Reading the interface between a minibinder and an archaeal KEOPS subunit

We start with a 71-residue minibinder that lays its first helix against a helix of its target, an archaeal KEOPS complex subunit, and pairs its first strand with the edge of the target's sheet. Every structure and every verdict on binding here comes from computation, not experiment.

Target sequence: MSGIEAEVVWFGSEQRARSLLAAISPDDPDSFEAKISGEGDSAELKITVSGEKLETVRSTVDDLLACLAAAESSLDVSES

Starting binder sequence: SLEDQAADIIIELVRLVFKNRISPDSFVRLRAKVRGGGRTAVLDFTVGAKQLAMSEEEVIQQVRDKAAAQQ

Structure prediction before any mutation:
């Protein structure tokens, strides 16, 4: 059986990581798995996408990365 | 080969990392697992700050080189 796994790791504050996690949480929980580890100013948001078909994983990773970029931009605006 | 198939998968994902502007403080860890003919090839590749400072084509070549080394 085939398997594809993409893992995205983001580093920063725990508060910002939780904001990013909330922003990328989809209606469909099977799209990816995510967890935050660490605390304070040294937290890690780890997001894992897996599947058997490239088309599915590719589509999910595309959406995930776009959502992360948008969420970071939104947080940057809120903080300015 | 299975390793080449795994590399093609990783390359498609690398193109997505470059398409979507992510922070250089992030990294993307990619894994492809391909079965065929009674064996399995697994290829891991990380796109971090160093890779994001390179061109997409240079990173793709690194993926191909890694796949070749695993054969």
């Amino acid at each position: 059986m085939s398997g594809i796994e993409a893992e995205v790791v983001w580093f920063g504050s725990e508060q910002r990581a939780r904001s990013l996690l909330a922003a990328i949480s989809p209606d469909d929980p099977d799209s990816f798995e995510a967890k935050i580890s660490g605390e304070g100013d040294s937290a890690e948001l780890k997001i894992t996408v897996s599947g058997e078909k490239l088309e599915t994983v590719r589509s999910t990773v595309d959406d995930l990365l776009a959502c992360l970029a948008a969420a970071e931009s939104s947080l940057d605006v809120s903080e300015s | 080969s299975l390793e080449d198939q795994a590399a093609d998968i990783i390359i498609e994902l690398v193109r997505l990392v470059f398409k979507n502007r992510i922070s250089p403080d992030s990294f993307v860890r990619l894994r492809a697992k391909v079965r065929g003919g009674g064996r399995t090839a697994v290829l891991d590749f990380t796109v971090g700050a160093k890779q994001l400072a390179m061109s997409e084509e240079e990173v793709i070549q690194q993926v191909r080189d890694k796949a070749a080394a695993q054969q």

On the binder's helix, Leu16 rests against target Arg58, Val61 and Asp62, flanked by salt bridges from binder Glu12 to target Arg58 and from binder Lys19 to target Asp62. Along the strand, binder residues 27, 29, 31 and 33 form backbone hydrogen bonds with target Val9, Glu7, Glu5 and Gly3. Each trial mutates the best binder so far, called the reference.

Binder Asn20 hydrogen-bonds to target Asp62 and touches Leu65 and Ala66, while binder Ser26 grazes target Val9 and Trp10. Does N20I+S26V compromise predicted binding? No, it roughly matches the reference, which stays. Binder Ile20 keeps only target Leu65, and binder Val26 settles against target Trp10. A lost hydrogen bond may be offsetting better hydrophobic contact.

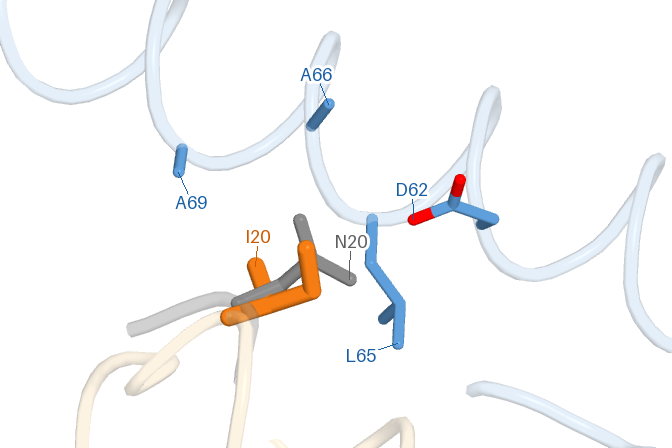
N20I beside target Asp62, Leu65, Ala66 and Ala69, with the old side chain gray, the new one orange and target residues blue. Dashes in these pictures mark polar contacts in a single prediction; the description keeps to bonds found in a majority of the models.

Binder Leu16 covers target Arg58, Val61 and Asp62, whereas binder Leu30 only brushes target Glu5 and Ala6. Is L16D+L30H deleterious to binding? Yes, it is predicted to be. Binder Asp16 forms a salt bridge with target Arg58, but loses Val61 and sits beside the like-charged Asp62; binder His30 skims target Glu7. Lost hydrophobic cover is a plausible cost, though either mutation could be responsible.

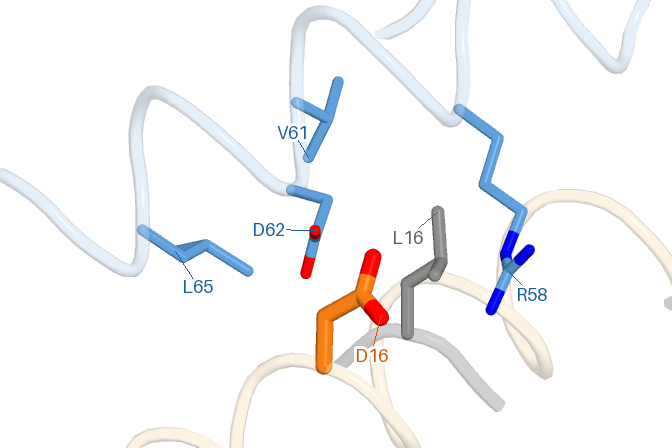
L16D beside target Arg58, Val61, Asp62 and Leu65.

Binder Leu13 lightly touches target Ile4, Ala6, Val57, Arg58 and Val61, and binder Arg21 grazes target Ala69. Does L13A+R21M make a weaker binder? Yes, weaker in the model. Binder Ala13 just reaches target Val61 and Leu65, and binder Met21 has no lasting contact. Binder Leu16 also loses target Val61, and binder Asn20 loses target Ala66, suggesting that the bulk at position 13 supports its neighbours.

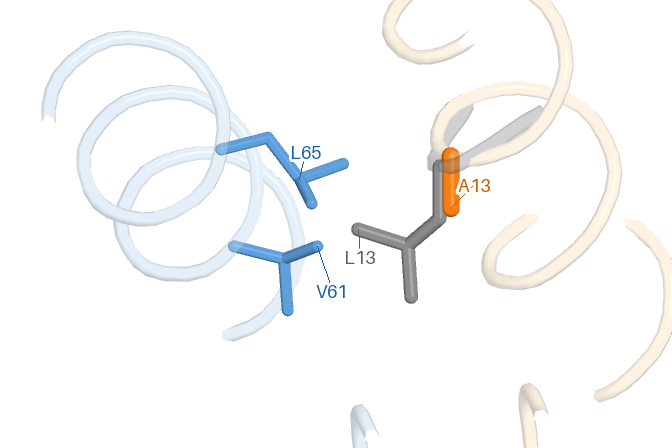
L13A near target Val61 and Leu65, with the old binder laid onto the new pose.

L16Y+R21F puts rings in place of binder Leu16, over target Arg58, Val61 and Asp62, and binder Arg21, near target Ala69. Is this a gain in affinity? No, predicted affinity falls. Binder Tyr16 meets target Asp62 and Leu65 but leaves Arg58 and Val61, while binder Phe21 remains peripheral. Tyrosine may be too large for the leucine's place, although the pair leaves the cause open.

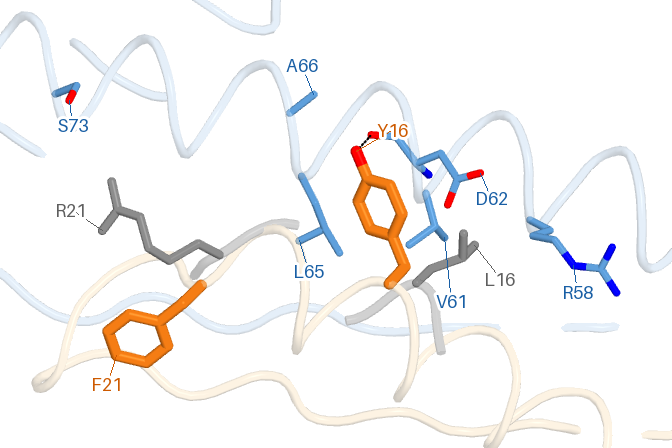
L16Y+R21F with target Arg58, Val61, Asp62, Leu65, Ala66 and Ser73.

Binder Leu30 brushes target Glu5 and Ala6, and binder Arg35 hydrogen-bonds to the backbone of target Met1. After L30I+R35K, does the binder attach better? No, it is expected to attach about as before. Binder Ile30 keeps the same faint contacts, while binder Lys35 loses the hydrogen bond. That bond, at the very end of the target chain, probably contributes little.

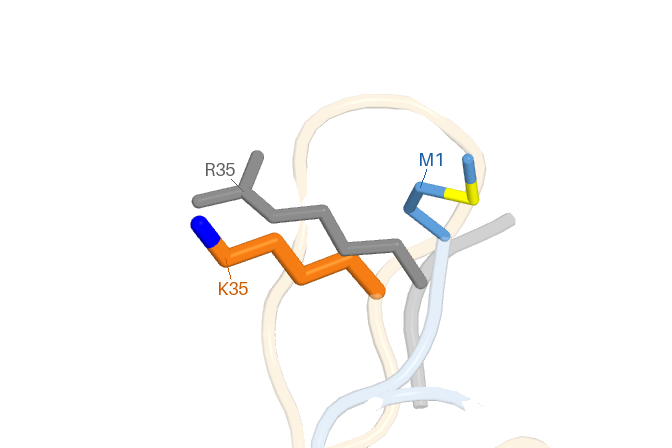
R35K beside target Met1.

Binder Lys33 pairs its backbone with target Gly3. With K33E, does the binder become less sticky? No, it is predicted to become far stickier, and this variant becomes the reference. Binder Glu33 keeps the backbone bond and also nestles against target Gly3. So small a change in contacts hardly explains so large a gain; in this setting, a negative charge may suit the nearby start of the target chain.

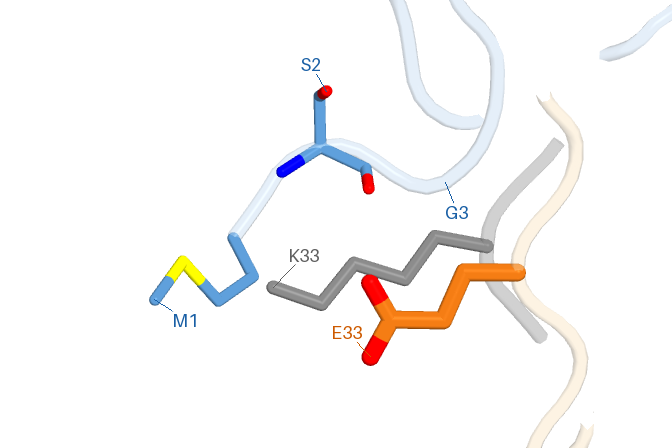
K33E beside target Met1, Ser2 and Gly3.

In this reference, binder Ser26 lies against target Trp10. Does S26D compromise binding? Yes, severely, according to the prediction. Binder Asp26 still touches target Trp10, but brings its negative charge close to target Glu72. Repulsion is a likely reason, together with the cost of stripping water from a carboxylate beside a hydrophobic surface.

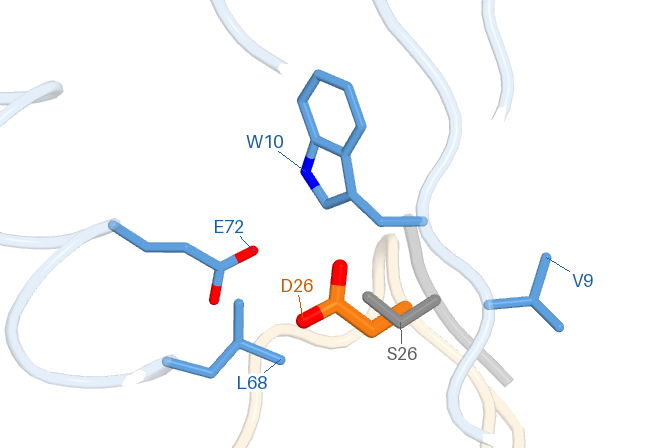
S26D among target Val9, Trp10, Leu68 and Glu72.

Binder Asp25 forms a backbone hydrogen bond with target Phe11. Is D25K deleterious? No, its computed effect is neutral, and the reference stays. Binder Lys25 only skims target Phe11, and binder Ser26 slips off target Trp10. Removing an acid near target Glu72 may compensate for those losses.

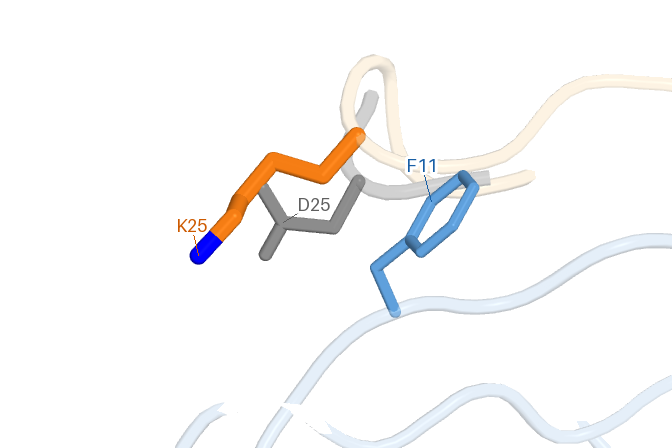
D25K beside target Phe11.

Binder Ile22 touches target Leu65, and binder Arg31 pairs its backbone with target Glu5. Does I22F+R31Y make a weaker binder? No, predicted binding is essentially unchanged. Binder Phe22 spreads across target Val8, Trp10, Leu65, Leu68 and Ala69, and binder Tyr31 keeps the backbone bond while leaning on target Glu5. The contacts do not explain why this extra coverage earns nothing, and neither mutation is kept.

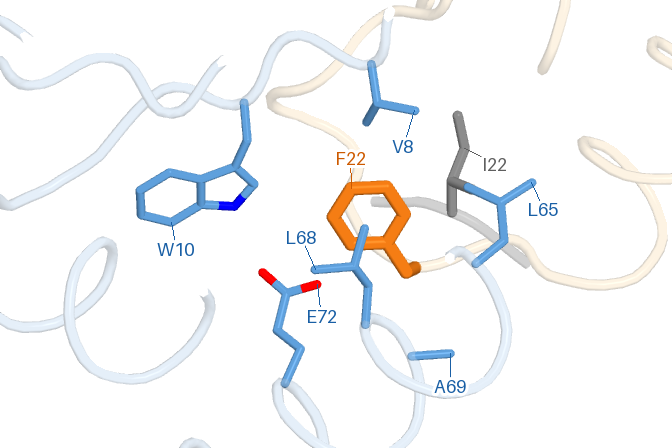
I22F among target Val8, Trp10, Leu65, Leu68, Ala69 and Glu72.

Binder Val17 grazes target Leu65, while binder Glu33 bonds to and rests against target Gly3. Does V17L+E33H bring a gain in affinity? No, predicted affinity drops sharply. Binder Leu17 presses on target Leu65 and binder His33 retains target Gly3, but binder Glu12 loses its salt bridge to target Arg58, and binder Asn20 loses target Ala66. The larger leucine may nudge the helix, the glutamate may be missed, or both.

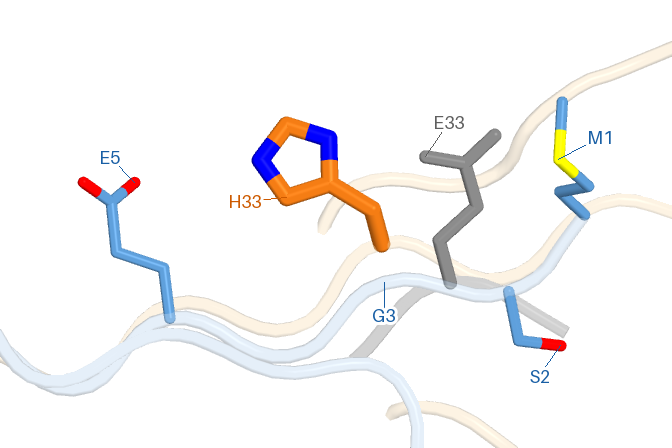
E33H beside target Met1, Ser2, Gly3 and Glu5.

Binder Leu16 sits on target Arg58, Val61 and Asp62; binder Arg29 forms a salt bridge with target Glu7, near the positive target Lys46. After L16E+R29M, does the binder attach better? No, about as before in the model. Binder Glu16 loses target Val61 and approaches the like-charged Asp62. Binder Met29 keeps its backbone bond, shedding both the salt bridge and the repulsion. New contacts from binder Leu13 to target Leu54 and Arg58 may help balance the losses.

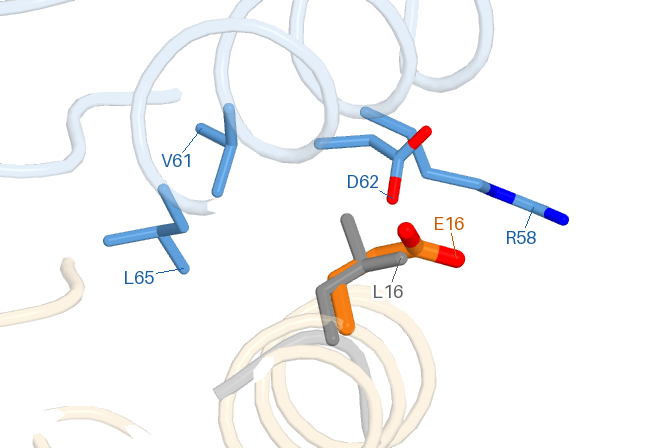
L16E beside target Arg58, Val61, Asp62 and Leu65.

Binder Phe27 lies over target Val9 and Phe11, and binder Glu33 sits at target Gly3. With F27Y+E33F, does the binder become less sticky? Yes, less sticky by prediction. Binder Tyr27 preserves the old contacts, and binder Phe33 even adds target Ser2, so the contacts do not account for the decline. Losing the negative charge is a candidate, but the added hydroxyl cannot be excluded.

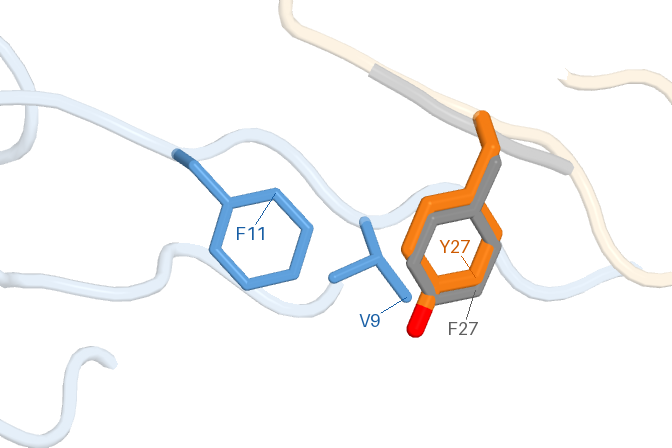
F27Y beside target Val9 and Phe11.

Now take binder Leu16, on target Arg58, Val61 and Asp62, together with binder Phe27, on target Val9 and Phe11. Does L16V+F27E compromise binding? No, it is a predicted improvement, and both mutations join K33E in the reference. Binder Val16 keeps the leucine's partners, and binder Glu27 keeps target Phe11 and the backbone bond to Val9. Binder Leu13 gains target Leu54 and Arg58, and binder Arg29 gains target Val9. The smaller valine may let the helix settle closer, though neither mutation can claim the credit alone.

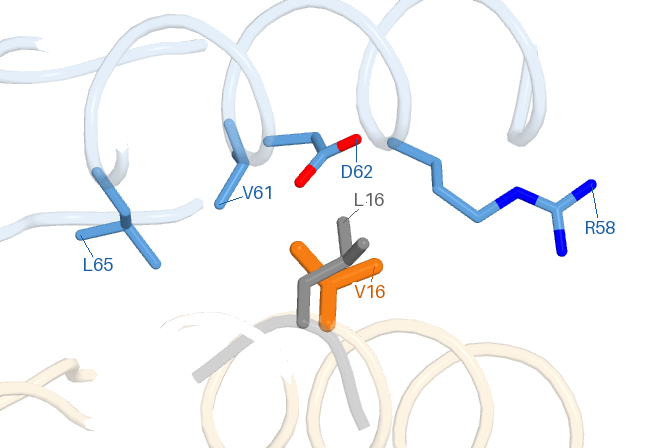
L16V beside target Arg58, Val61, Asp62 and Leu65.

Binder Ala32 scarcely reaches target Gly3, the backbone partner of binder Glu33. Is A32H+E33K deleterious? No, it is modelled as neutral, and the reference stays. Binder Lys33 keeps the pairing, while binder His32 hydrogen-bonds to the backbone of target Gly3 and touches Ile4. Since lysine fared far worse than glutamate earlier, the histidine may be compensating, or position 33 may matter less in this reference.

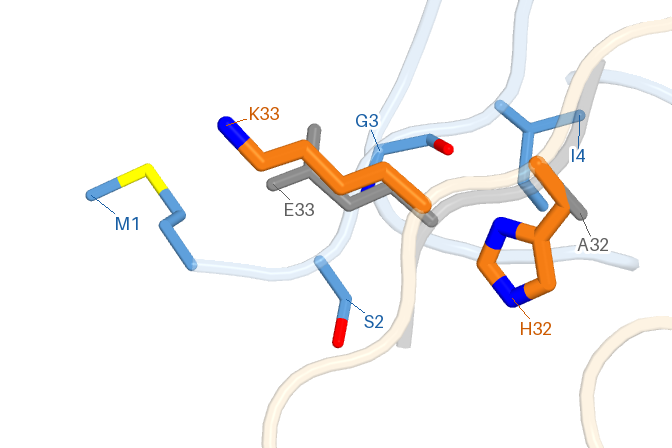
A32H+E33K beside target Met1, Ser2, Gly3 and Ile4.

Binder Val63, in the third helix, makes no lasting contact with the target. Does V63I make a weaker binder? No, computed binding is about the same. The isoleucine also stays clear of the target, so its extra carbon presumably has nothing there to act on.

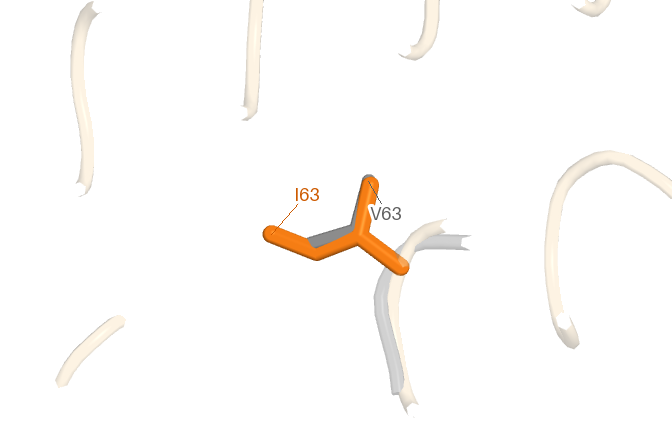
V63I, with no target residue close enough to draw.

Binder Asp44, on the second strand, likewise lies outside the interface. Is D44T a gain-of-affinity mutation? No, predicted affinity holds level. Threonine finds no target partner either, and the charge removed is probably too distant to matter.

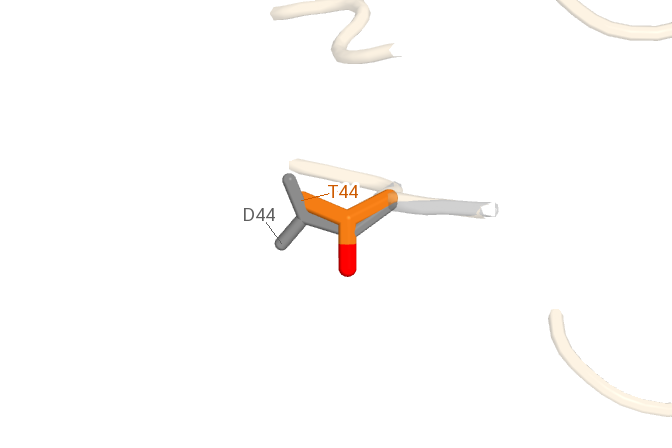
D44T, with no target residue close enough to draw.

Binder Ile22 touches target Leu65, and binder Ser26 now only grazes target Val9 and Trp10. After I22P+S26I, does the binder attach better? Yes, it is predicted to, and both mutations enter the reference. Binder Pro22 leaves the target, but binder Ile26 fits against target Trp10 and Leu68. Binder Ser23 gains a hydrogen bond to target Glu72, and binder Asp25 meets target Trp10. Proline may shape the loop while isoleucine covers the hydrophobic patch; their shares cannot be separated.

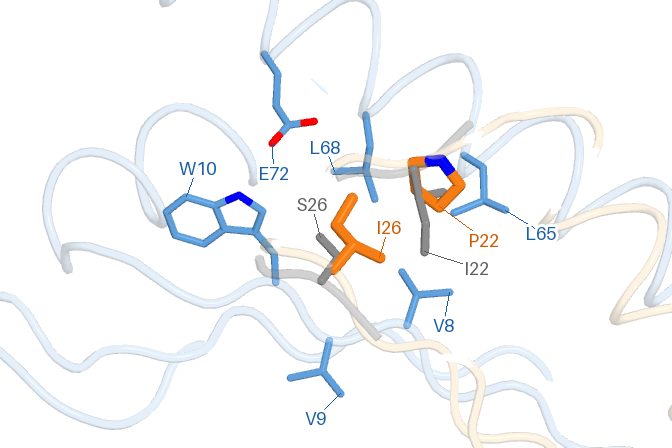
I22P+S26I among target Val8, Val9, Trp10, Leu65, Leu68 and Glu72.

Binder Arg29 forms a salt bridge with target Glu7, touches Val9 and lies near Lys46, while binder Arg31 pairs with target Glu5. With R29Y+R31K, does the binder become less sticky? No, it is about equally sticky in the model. Binder Tyr29 lies along target Glu7 and Val9 without the salt bridge. Both positions keep their backbone bonds, which probably matter more here than the side chains do.

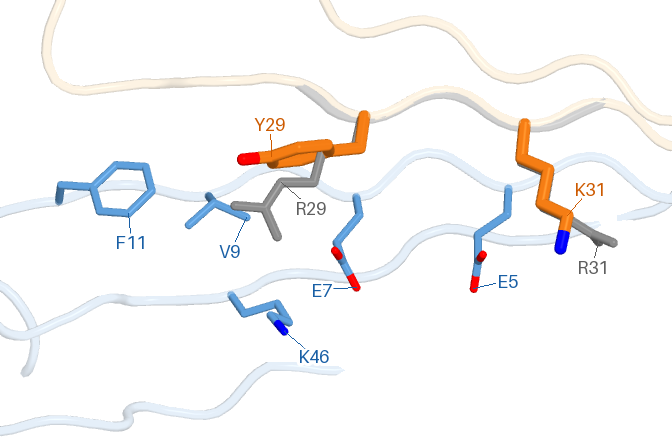
R29Y+R31K with target Glu5, Glu7, Val9, Phe11 and Lys46.

Binder Arg35 pairs its backbone with target Met1, and binder Arg39 has no stable partner on the target. Does R35E+R39E compromise predicted binding? No, it matches the reference, which stays. Binder Glu35 only brushes target Met1, and binder Glu39 remains out of contact. Tolerance of both charge reversals suggests that these positions are peripheral.

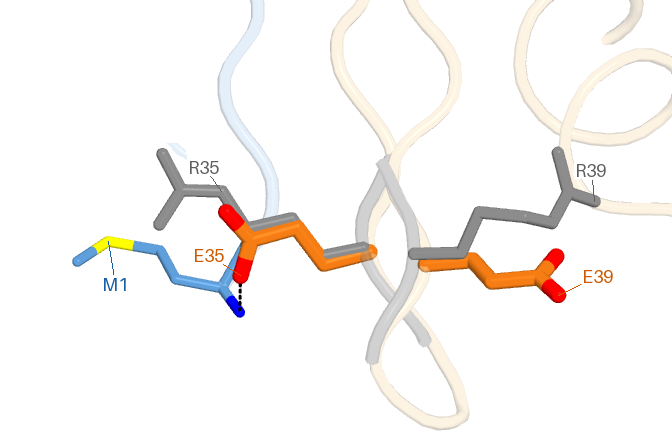
R35E+R39E with target Met1.

The best design overall therefore carries L16V+I22P+S26I+F27E+K33E. It is predicted to bind far better than the start, with a confidently modelled interface.

Final binder sequence: SLEDQAADIIIELVRVVFKNRPSPDIEVRLRAEVRGGGRTAVLDFTVGAKQLAMSEEEVIQQVRDKAAAQQ

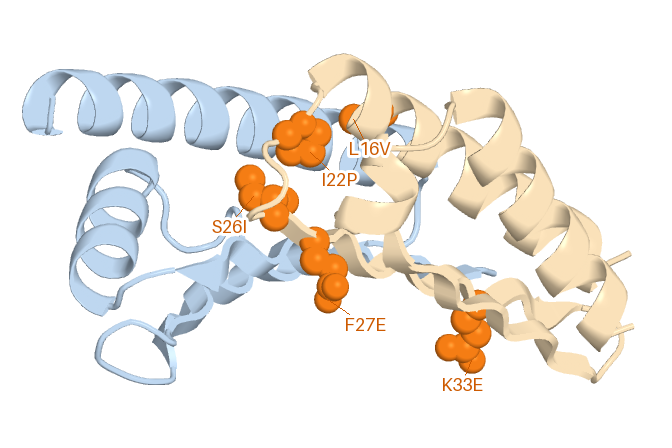
The whole final complex, target pale blue and binder pale orange, with side chains that differ from the start as orange spheres.

So what does this target want from a binder? The predictions favor a strand whose backbone pairs with the target's, especially through binder positions 27, 29, 31 and 33. Side chains at 29 and 31 can vary, and glutamate serves at 27 alongside Val16. Glutamate at 33 gives the only gain traced to a single mutation, though lysine there is tolerated in a later variant with binder His32.

On the binder's helix, they favor leucine at 13 and a compact hydrophobic residue at 16 covering target Val61, flanked by salt bridges from binder Glu12 and Lys19. Where the loop meets the strand, they favor isoleucine at 26 against target Trp10 and Leu68, accompanied by proline at 22.

The clearest thing to avoid is aspartate at binder position 26, near target Glu72. Alanine at binder position 13, aspartate or tyrosine at 16, leucine at 17, and histidine or phenylalanine at 33 also deserve caution, though each lowers predicted binding as part of a pair and is never tested alone.